# Reshaping an antibody interface against a Corynebacterium DUF3223 protein

The starting design was an antibody Fv set against a DUF3223 domain-containing protein from Corynebacterium. Its heavy CDR2 lay along a helical, largely acidic patch of the target, while heavy CDR3 and the light chain covered the neighbouring loops.

Target sequence, possibly a single domain of the protein: MTYHVGGIDFPTKKAATEHARSVLYRWPPKLPIHGPDAVFIRDLLTHHPFAEDKIGGGVHTVFIDFGDYGHRHFNVRRVDGTVDNFSIKQCVGALIESEGVA

Starting design: VH: QVQLQQPGAELVKPGASVKLSCKASGYTFTSYFMHWVKQRPGRGLEWIGRIFTRKGKAAYNEKFKSKATLTVDKPSSTAYMALSSLTSADSAVYYCARQSVLGPPALDYWGQGTTLTVSS VL: QAVVTQESALTTSPGETVTLTCRSSTGLGPLREAPNWVQEKPDHLFTGLIGGASNRLPGVPARFSGSLIGDKAALTITGGQTEDEAIYFCALILPKGIVFGGGTKLTVL

The structures and binding effects described here are plausible, but all were computed and none was measured. Numbering is sequential along each chain and follows no antibody scheme. Antibody residues are labelled heavy or light.

## 1. Heavy Arg54→Trp

Heavy Arg54, in CDR2, formed a salt bridge with target Asp43, hydrogen-bonded to target Thr46 and rested against target His47. With tryptophan in its place, the mutant was a far poorer predicted binder, and the starting design was kept.

No reliable pose emerged. Tryptophan is rigid and uncharged, so it probably could not replace a flexible, positive side chain reaching toward an aspartate.

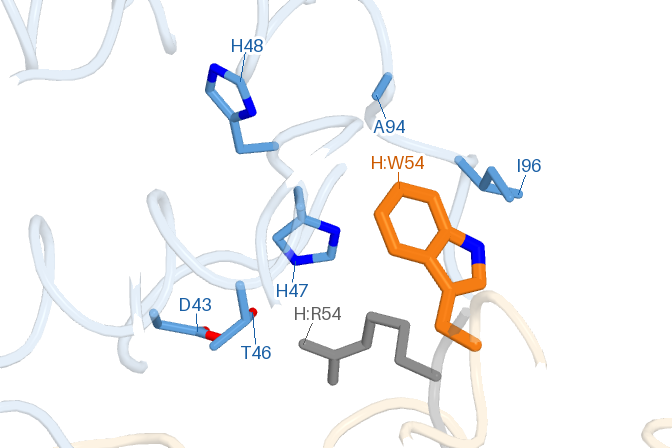
Heavy Arg54→Trp near target Asp43, Thr46 and His47, with the old side chain in gray, the new one in orange and target residues in blue. Dashes in these pictures mark polar contacts in a single prediction; the discussion ignores those that don't recur across predictions.

## 2. Heavy Arg54→Thr/Pro104→Lys

This mutant replaced the same arginine, the partner of target Asp43, along with heavy Pro104, which grazed target Arg42 and Val59 from CDR3. The modelled interface deteriorated sharply, and neither substitution was retained.

The complex was too uncertain for its contacts to be read. Threonine cannot form the salt bridge, while the lysine may have loosened the loop or repelled target Arg42. Either could have contributed.

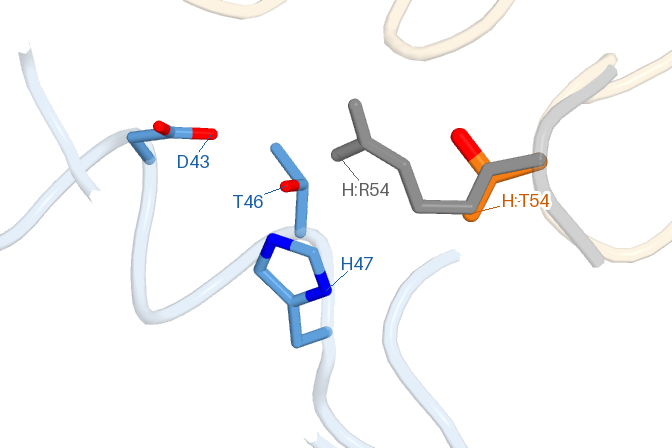
Heavy Arg54→Thr beside target Asp43, Thr46 and His47.

## 3. Heavy Phe52→Lys/light Glu33→Leu

Heavy Phe52 lay against target Thr46, Ala51 and Glu52. Light Glu33, in CDR1, hydrogen-bonded to target His60 and touched target Val79. Changing both gave a much poorer predicted binder, which was set aside.

The antibody could not be placed with confidence. Trading a partly buried aromatic ring for a charge is often costly, and leucine has no side-chain hydrogen bond to offer, but the two effects were not separated.

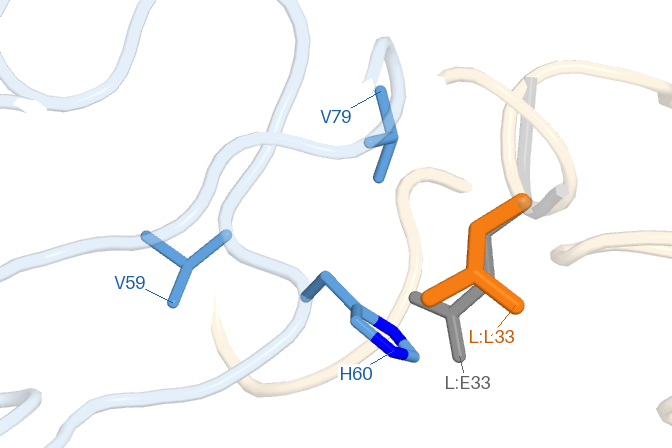
Light Glu33→Leu near target Val59, His60 and Val79, with the mutant laid onto the earlier design's pose.

## 4. Heavy Lys55→Ser

Heavy Lys55, in CDR2, leaned on target His47 and hydrogen-bonded to its backbone. The modelled interface improved with serine, making this the best design so far.

The serine hydrogen-bonded to target Glu52, and heavy Arg54 gained a bond to the backbone of target Thr46. A backbone bond to target Arg42 passed from heavy Leu102 to heavy Gly103. Heavy Lys57 lost its salt bridge with target Asp53, and light Glu33 its packing against target Val79. A short polar side chain may have let the loop settle well enough to outweigh those losses.

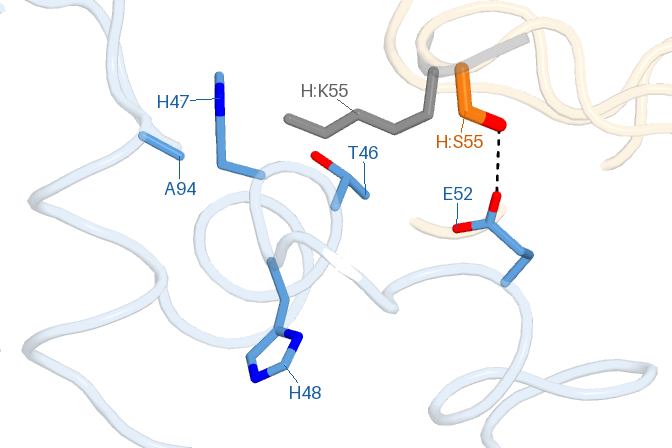
Heavy Lys55→Ser among target Thr46, His47, His48 and Glu52.

## 5. Heavy Phe33→Leu/light Leu31→Lys

Both positions lay in CDR1 loops, with heavy Phe33 against target Glu52 and Ile55, and light Leu31 against target Asp80. The mutant was a better predicted binder, and both substitutions were carried forward.

Heavy Leu33 made no lasting contact, and light Lys31 only skimmed target His60, Arg77, Arg78 and Gly81. Elsewhere, heavy Phe52 traded target Thr46 for Ile55, and heavy Leu102 reached target Val39. Target His60 gained a hydrogen bond with the backbone of light Pro30 while losing its packing against light Glu33. The benefit may have come from this resettling, and cannot be assigned to either substitution.

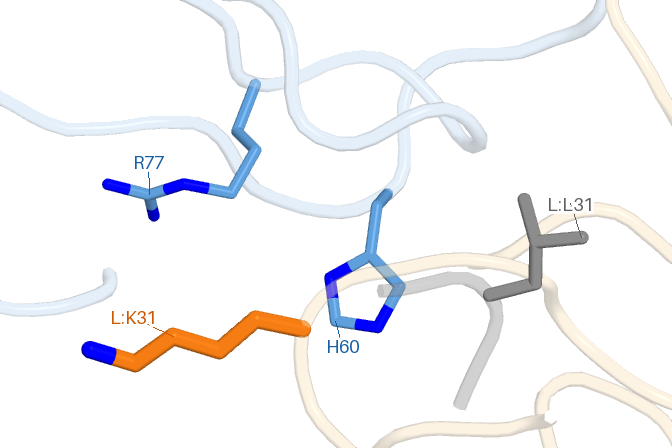
Light Leu31→Lys near target His60 and Arg77, with the old binder laid onto the new pose.

## 6. Heavy Gly103→Tyr

Heavy Gly103, in CDR3, held target Arg42 through a backbone hydrogen bond. Tyrosine left predicted binding about the same and was not adopted.

The backbone bond survived, the ring met target Val39, and heavy Arg54 gained a salt bridge with target Glu99. These additions brought no clear benefit, which suggested that the backbone did the main work at this position.

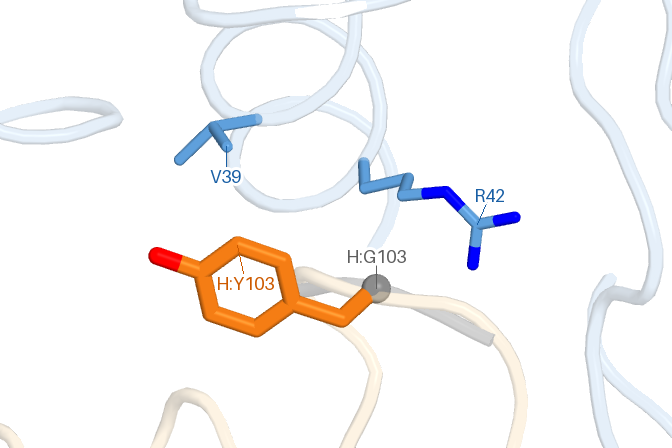
Heavy Gly103→Tyr beside target Val39 and Arg42.

## 7. Heavy Leu33→Phe/Gly103→Thr

Heavy Leu33, which had no stable partner, reverted to phenylalanine, while threonine replaced the glycine bonded to target Arg42. Together they made a better predicted binder, which became the best design so far.

The restored ring lay against target Ile55 and Gly57, and the threonine kept the backbone bond. Heavy Val101 also reached target Ile55 and heavy Phe52 regained target Thr46, although heavy Leu102 left target Val39. A fuller hydrophobic cluster around target Ile55 was a likely explanation, but neither substitution was tested alone.

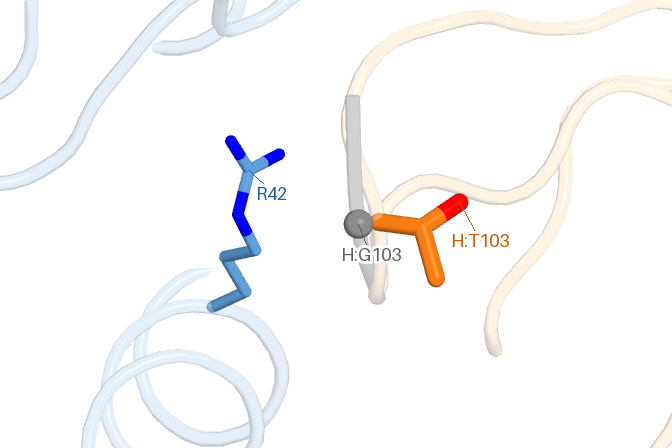
Heavy Gly103→Thr next to target Arg42.

## 8. Heavy Phe52→Tyr/Thr103→Ile

Heavy Phe52 now nestled among target Thr46, Glu52 and Ile55, and heavy Thr103 bonded to target Arg42 through its backbone. With these substitutions the modelled interface deteriorated severely, so both were dropped.

Isoleucine preserved the backbone bond, but tyrosine kept only target Glu52. Target Asp43 lost its links to heavy Ser31 and Arg54, and that arginine no longer rested on target His47. The added hydroxyl may have fitted poorly against the helical patch, though a contribution from isoleucine could not be excluded.

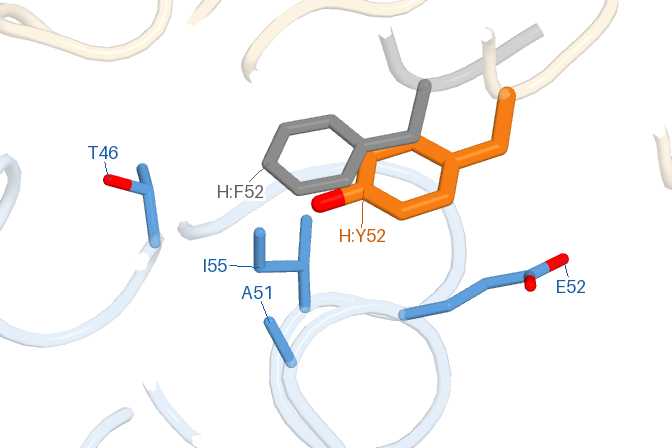
Heavy Phe52→Tyr among target Thr46, Ala51, Glu52 and Ile55.

## 9. Heavy Thr103→Ala/light Lys31→Ile

Heavy Thr103 supplied the backbone bond to target Arg42, while light Lys31 brushed target His60, Arg77 and Gly81. The mutant was neither a better nor a poorer predicted binder, and the best design so far stood.

Alanine kept the bond, and isoleucine settled against target His60, Val79 and Gly81. Light Pro30 and Glu33 gained contacts with target Asp80 and His60, respectively, but lost their backbone hydrogen bonds to the target. Gains and losses may have cancelled.

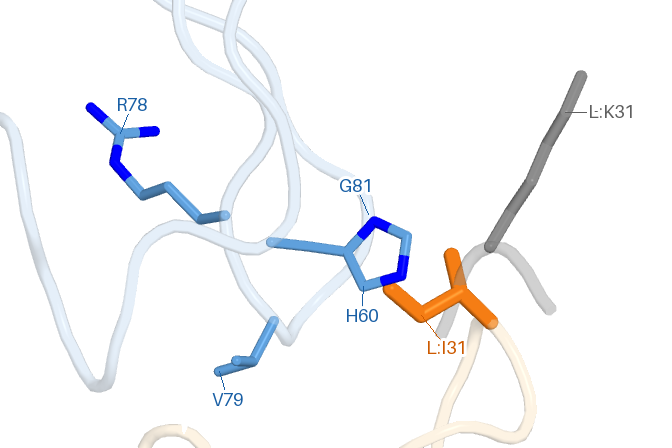
Light Lys31→Ile near target His60, Arg78, Val79 and Gly81.

## 10. Light Ile93→Phe

Light Ile93, in CDR3, made only glancing contact with target Gly57 and Val79. Phenylalanine produced a poorer predicted binder and was not kept.

The ring touched the same residues just as faintly. Heavy Leu102 gained target Val39, but heavy Phe52 lost target Ile55, and heavy Ser31 and Arg54 lost their bonds to target Asp43. Extra bulk in the light chain perhaps shifted how the heavy chain sat.

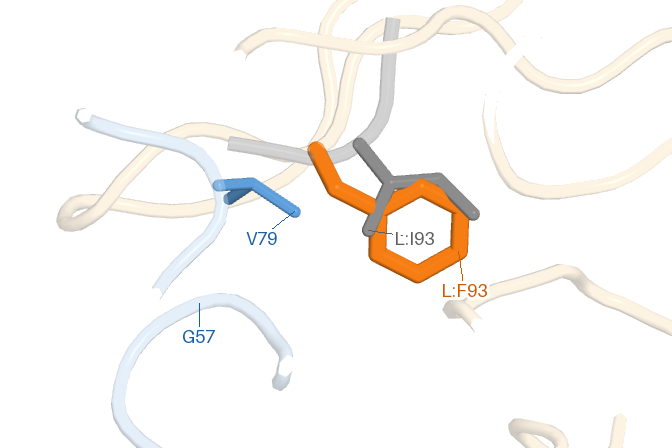
Light Ile93→Phe beside target Gly57 and Val79.

## 11. Heavy Thr103→Ser

This substitution removed a methyl group from the residue whose backbone held target Arg42. The modelled interface was essentially unchanged in quality, and threonine stayed.

Serine made the same bond, as had every residue tried here. An interaction made by the backbone can often tolerate quite different side chains.

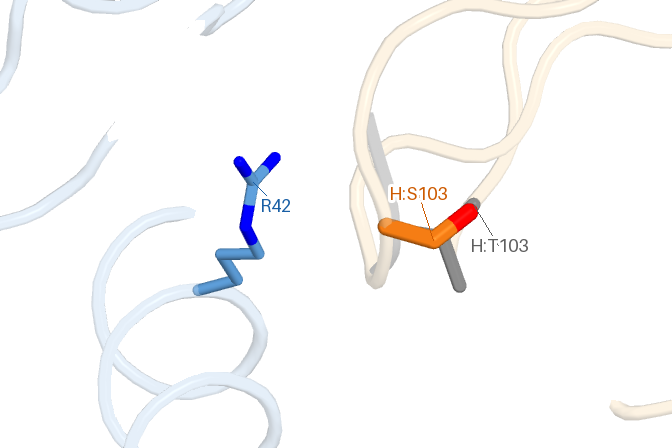
Heavy Thr103→Ser next to target Arg42.

## 12. Heavy Arg50→Tyr

Heavy Arg50, in CDR2, had begun with a salt bridge to target Glu52, but by now only grazed target Gly56 and Gly57. The tyrosine mutant was a far poorer predicted binder and was discarded.

Tyrosine scarcely reached target Gly56. Heavy Phe52 lost target Ile55, and heavy Arg54 lost its salt bridge with target Asp43. Despite its faint contacts, heavy Arg50 may have supported the loop or supplied useful positive charge near the acidic patch.

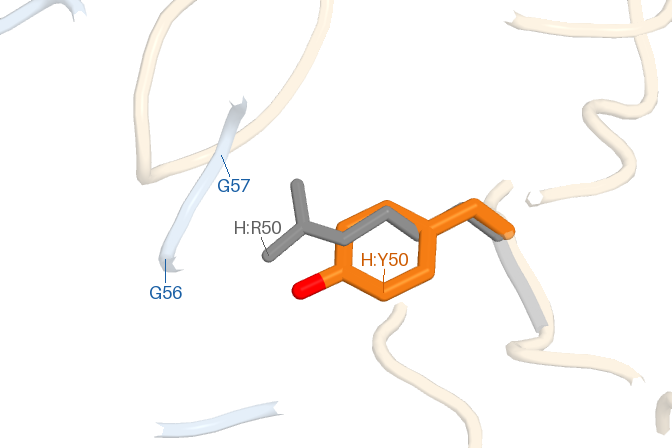
Heavy Arg50→Tyr near target Gly56 and Gly57.

## 13. Light Leu94→Phe

Light Leu94, in CDR3, sat just within reach of target Gly57 and Val79. When it became phenylalanine, the modelled interface deteriorated, so leucine was retained.

The ring kept only a faint contact with target Val79. The backbone bonds from light Pro30 to target His60 and from light Glu33 to target Val79 disappeared, and light Lys31 came close to the likewise positive target Arg77. The larger side chain probably disturbed neighbouring light CDR1.

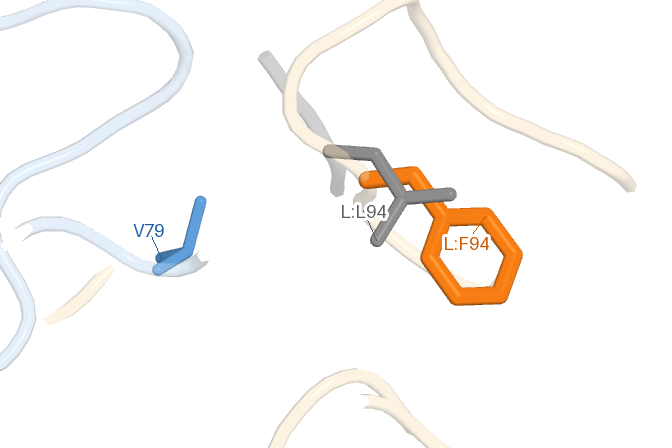
Light Leu94→Phe beside target Val79.

## 14. Heavy Tyr32→Ser

Heavy Tyr32, in CDR1, had no persistent contact with the target. Serine gave a better predicted binder, and the mutant became the best design so far.

The serine had no steady partner either, although heavy Leu102 regained target Val39. Removing the ring may have given heavy CDR3 room to settle, but the contacts explained little of this result.

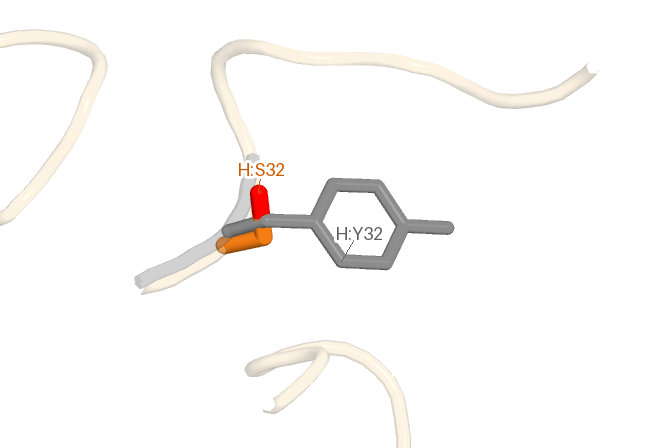
Heavy Tyr32→Ser, with no target residue close enough to be drawn.

## 15. Heavy Gln99→Arg

Heavy Gln99, in CDR3, hydrogen-bonded to the backbone of target Gly57. The modelled interface deteriorated greatly with arginine, and glutamine remained.

Arginine kept that bond, and new contacts appeared, including a backbone bond between heavy Tyr27 and target Ala102. However, heavy Lys57 lost its salt bridge with target Asp53, which had re-formed along the way. Heavy Pro105 left target Val59, and light Glu33 lost its backbone bond to target Val79. The longer, charged side chain may have been accommodated only by shifting the surrounding loops.

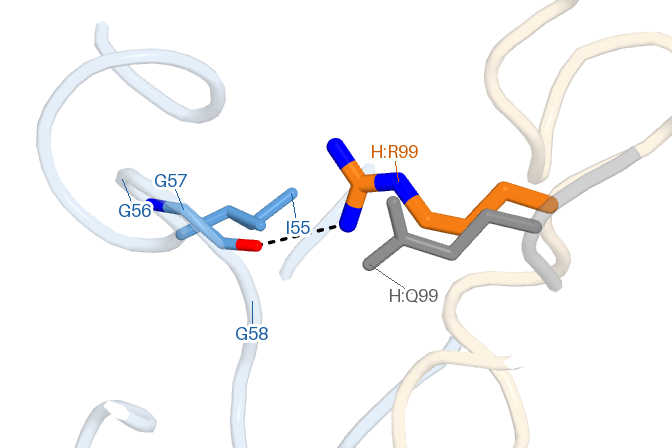
Heavy Gln99→Arg alongside target Ile55, Gly56, Gly57 and Gly58.

## The final design

The best design overall was mutant 14, a far better predicted binder than the start, with a confidently modelled interface. It carried heavy Tyr32→Ser/Lys55→Ser/Gly103→Thr and light Leu31→Lys, with heavy Phe33 restored.

Final sequence: VH: QVQLQQPGAELVKPGASVKLSCKASGYTFTSSFMHWVKQRPGRGLEWIGRIFTRSGKAAYNEKFKSKATLTVDKPSSTAYMALSSLTSADSAVYYCARQSVLTPPALDYWGQGTTLTVSS VL: QAVVTQESALTTSPGETVTLTCRSSTGLGPKREAPNWVQEKPDHLFTGLIGGASNRLPGVPARFSGSLIGDKAALTITGGQTEDEAIYFCALILPKGIVFGGGTKLTVL

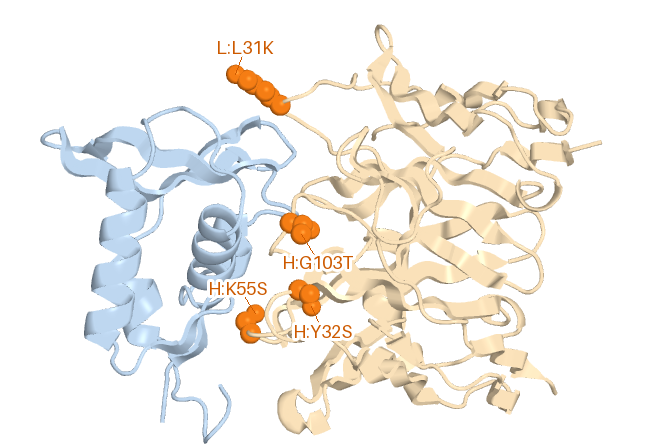
The whole final complex, with the target in pale blue, the binder in pale orange and side chains that differ from the start as orange spheres.

## What this target wants from a binder

On the helical patch, the predictions favored positive charge around a hydrophobic centre. Heavy Arg54 and Lys57 paired with target Asp43 and Asp53, heavy Ser31 added a hydrogen bond to target Asp43, and heavy Phe33, Phe52 and Val101 gathered around target Ile55. Nonpolar heavy Leu102 covered target Val39 and Arg42. Small serines were preferred to the original residues at heavy positions 32 and 55.

Across the target's loops, the favored design relied on close fit and backbone hydrogen bonds. Heavy Gln99 bonded to target Gly57, light Pro30 and Glu33 bonded to target His60 and Val79, and heavy Pro105 and light Pro95 provided compact packing. Heavy position 103 and light position 31 appeared tolerant of different side chains.

The predictions argued against replacing heavy Arg54, putting arginine at heavy position 99, or introducing aromatic rings at heavy position 50 and light positions 93 and 94, where even lightly touching residues mattered. They also favored keeping heavy Phe52, although it was only ever changed alongside another residue.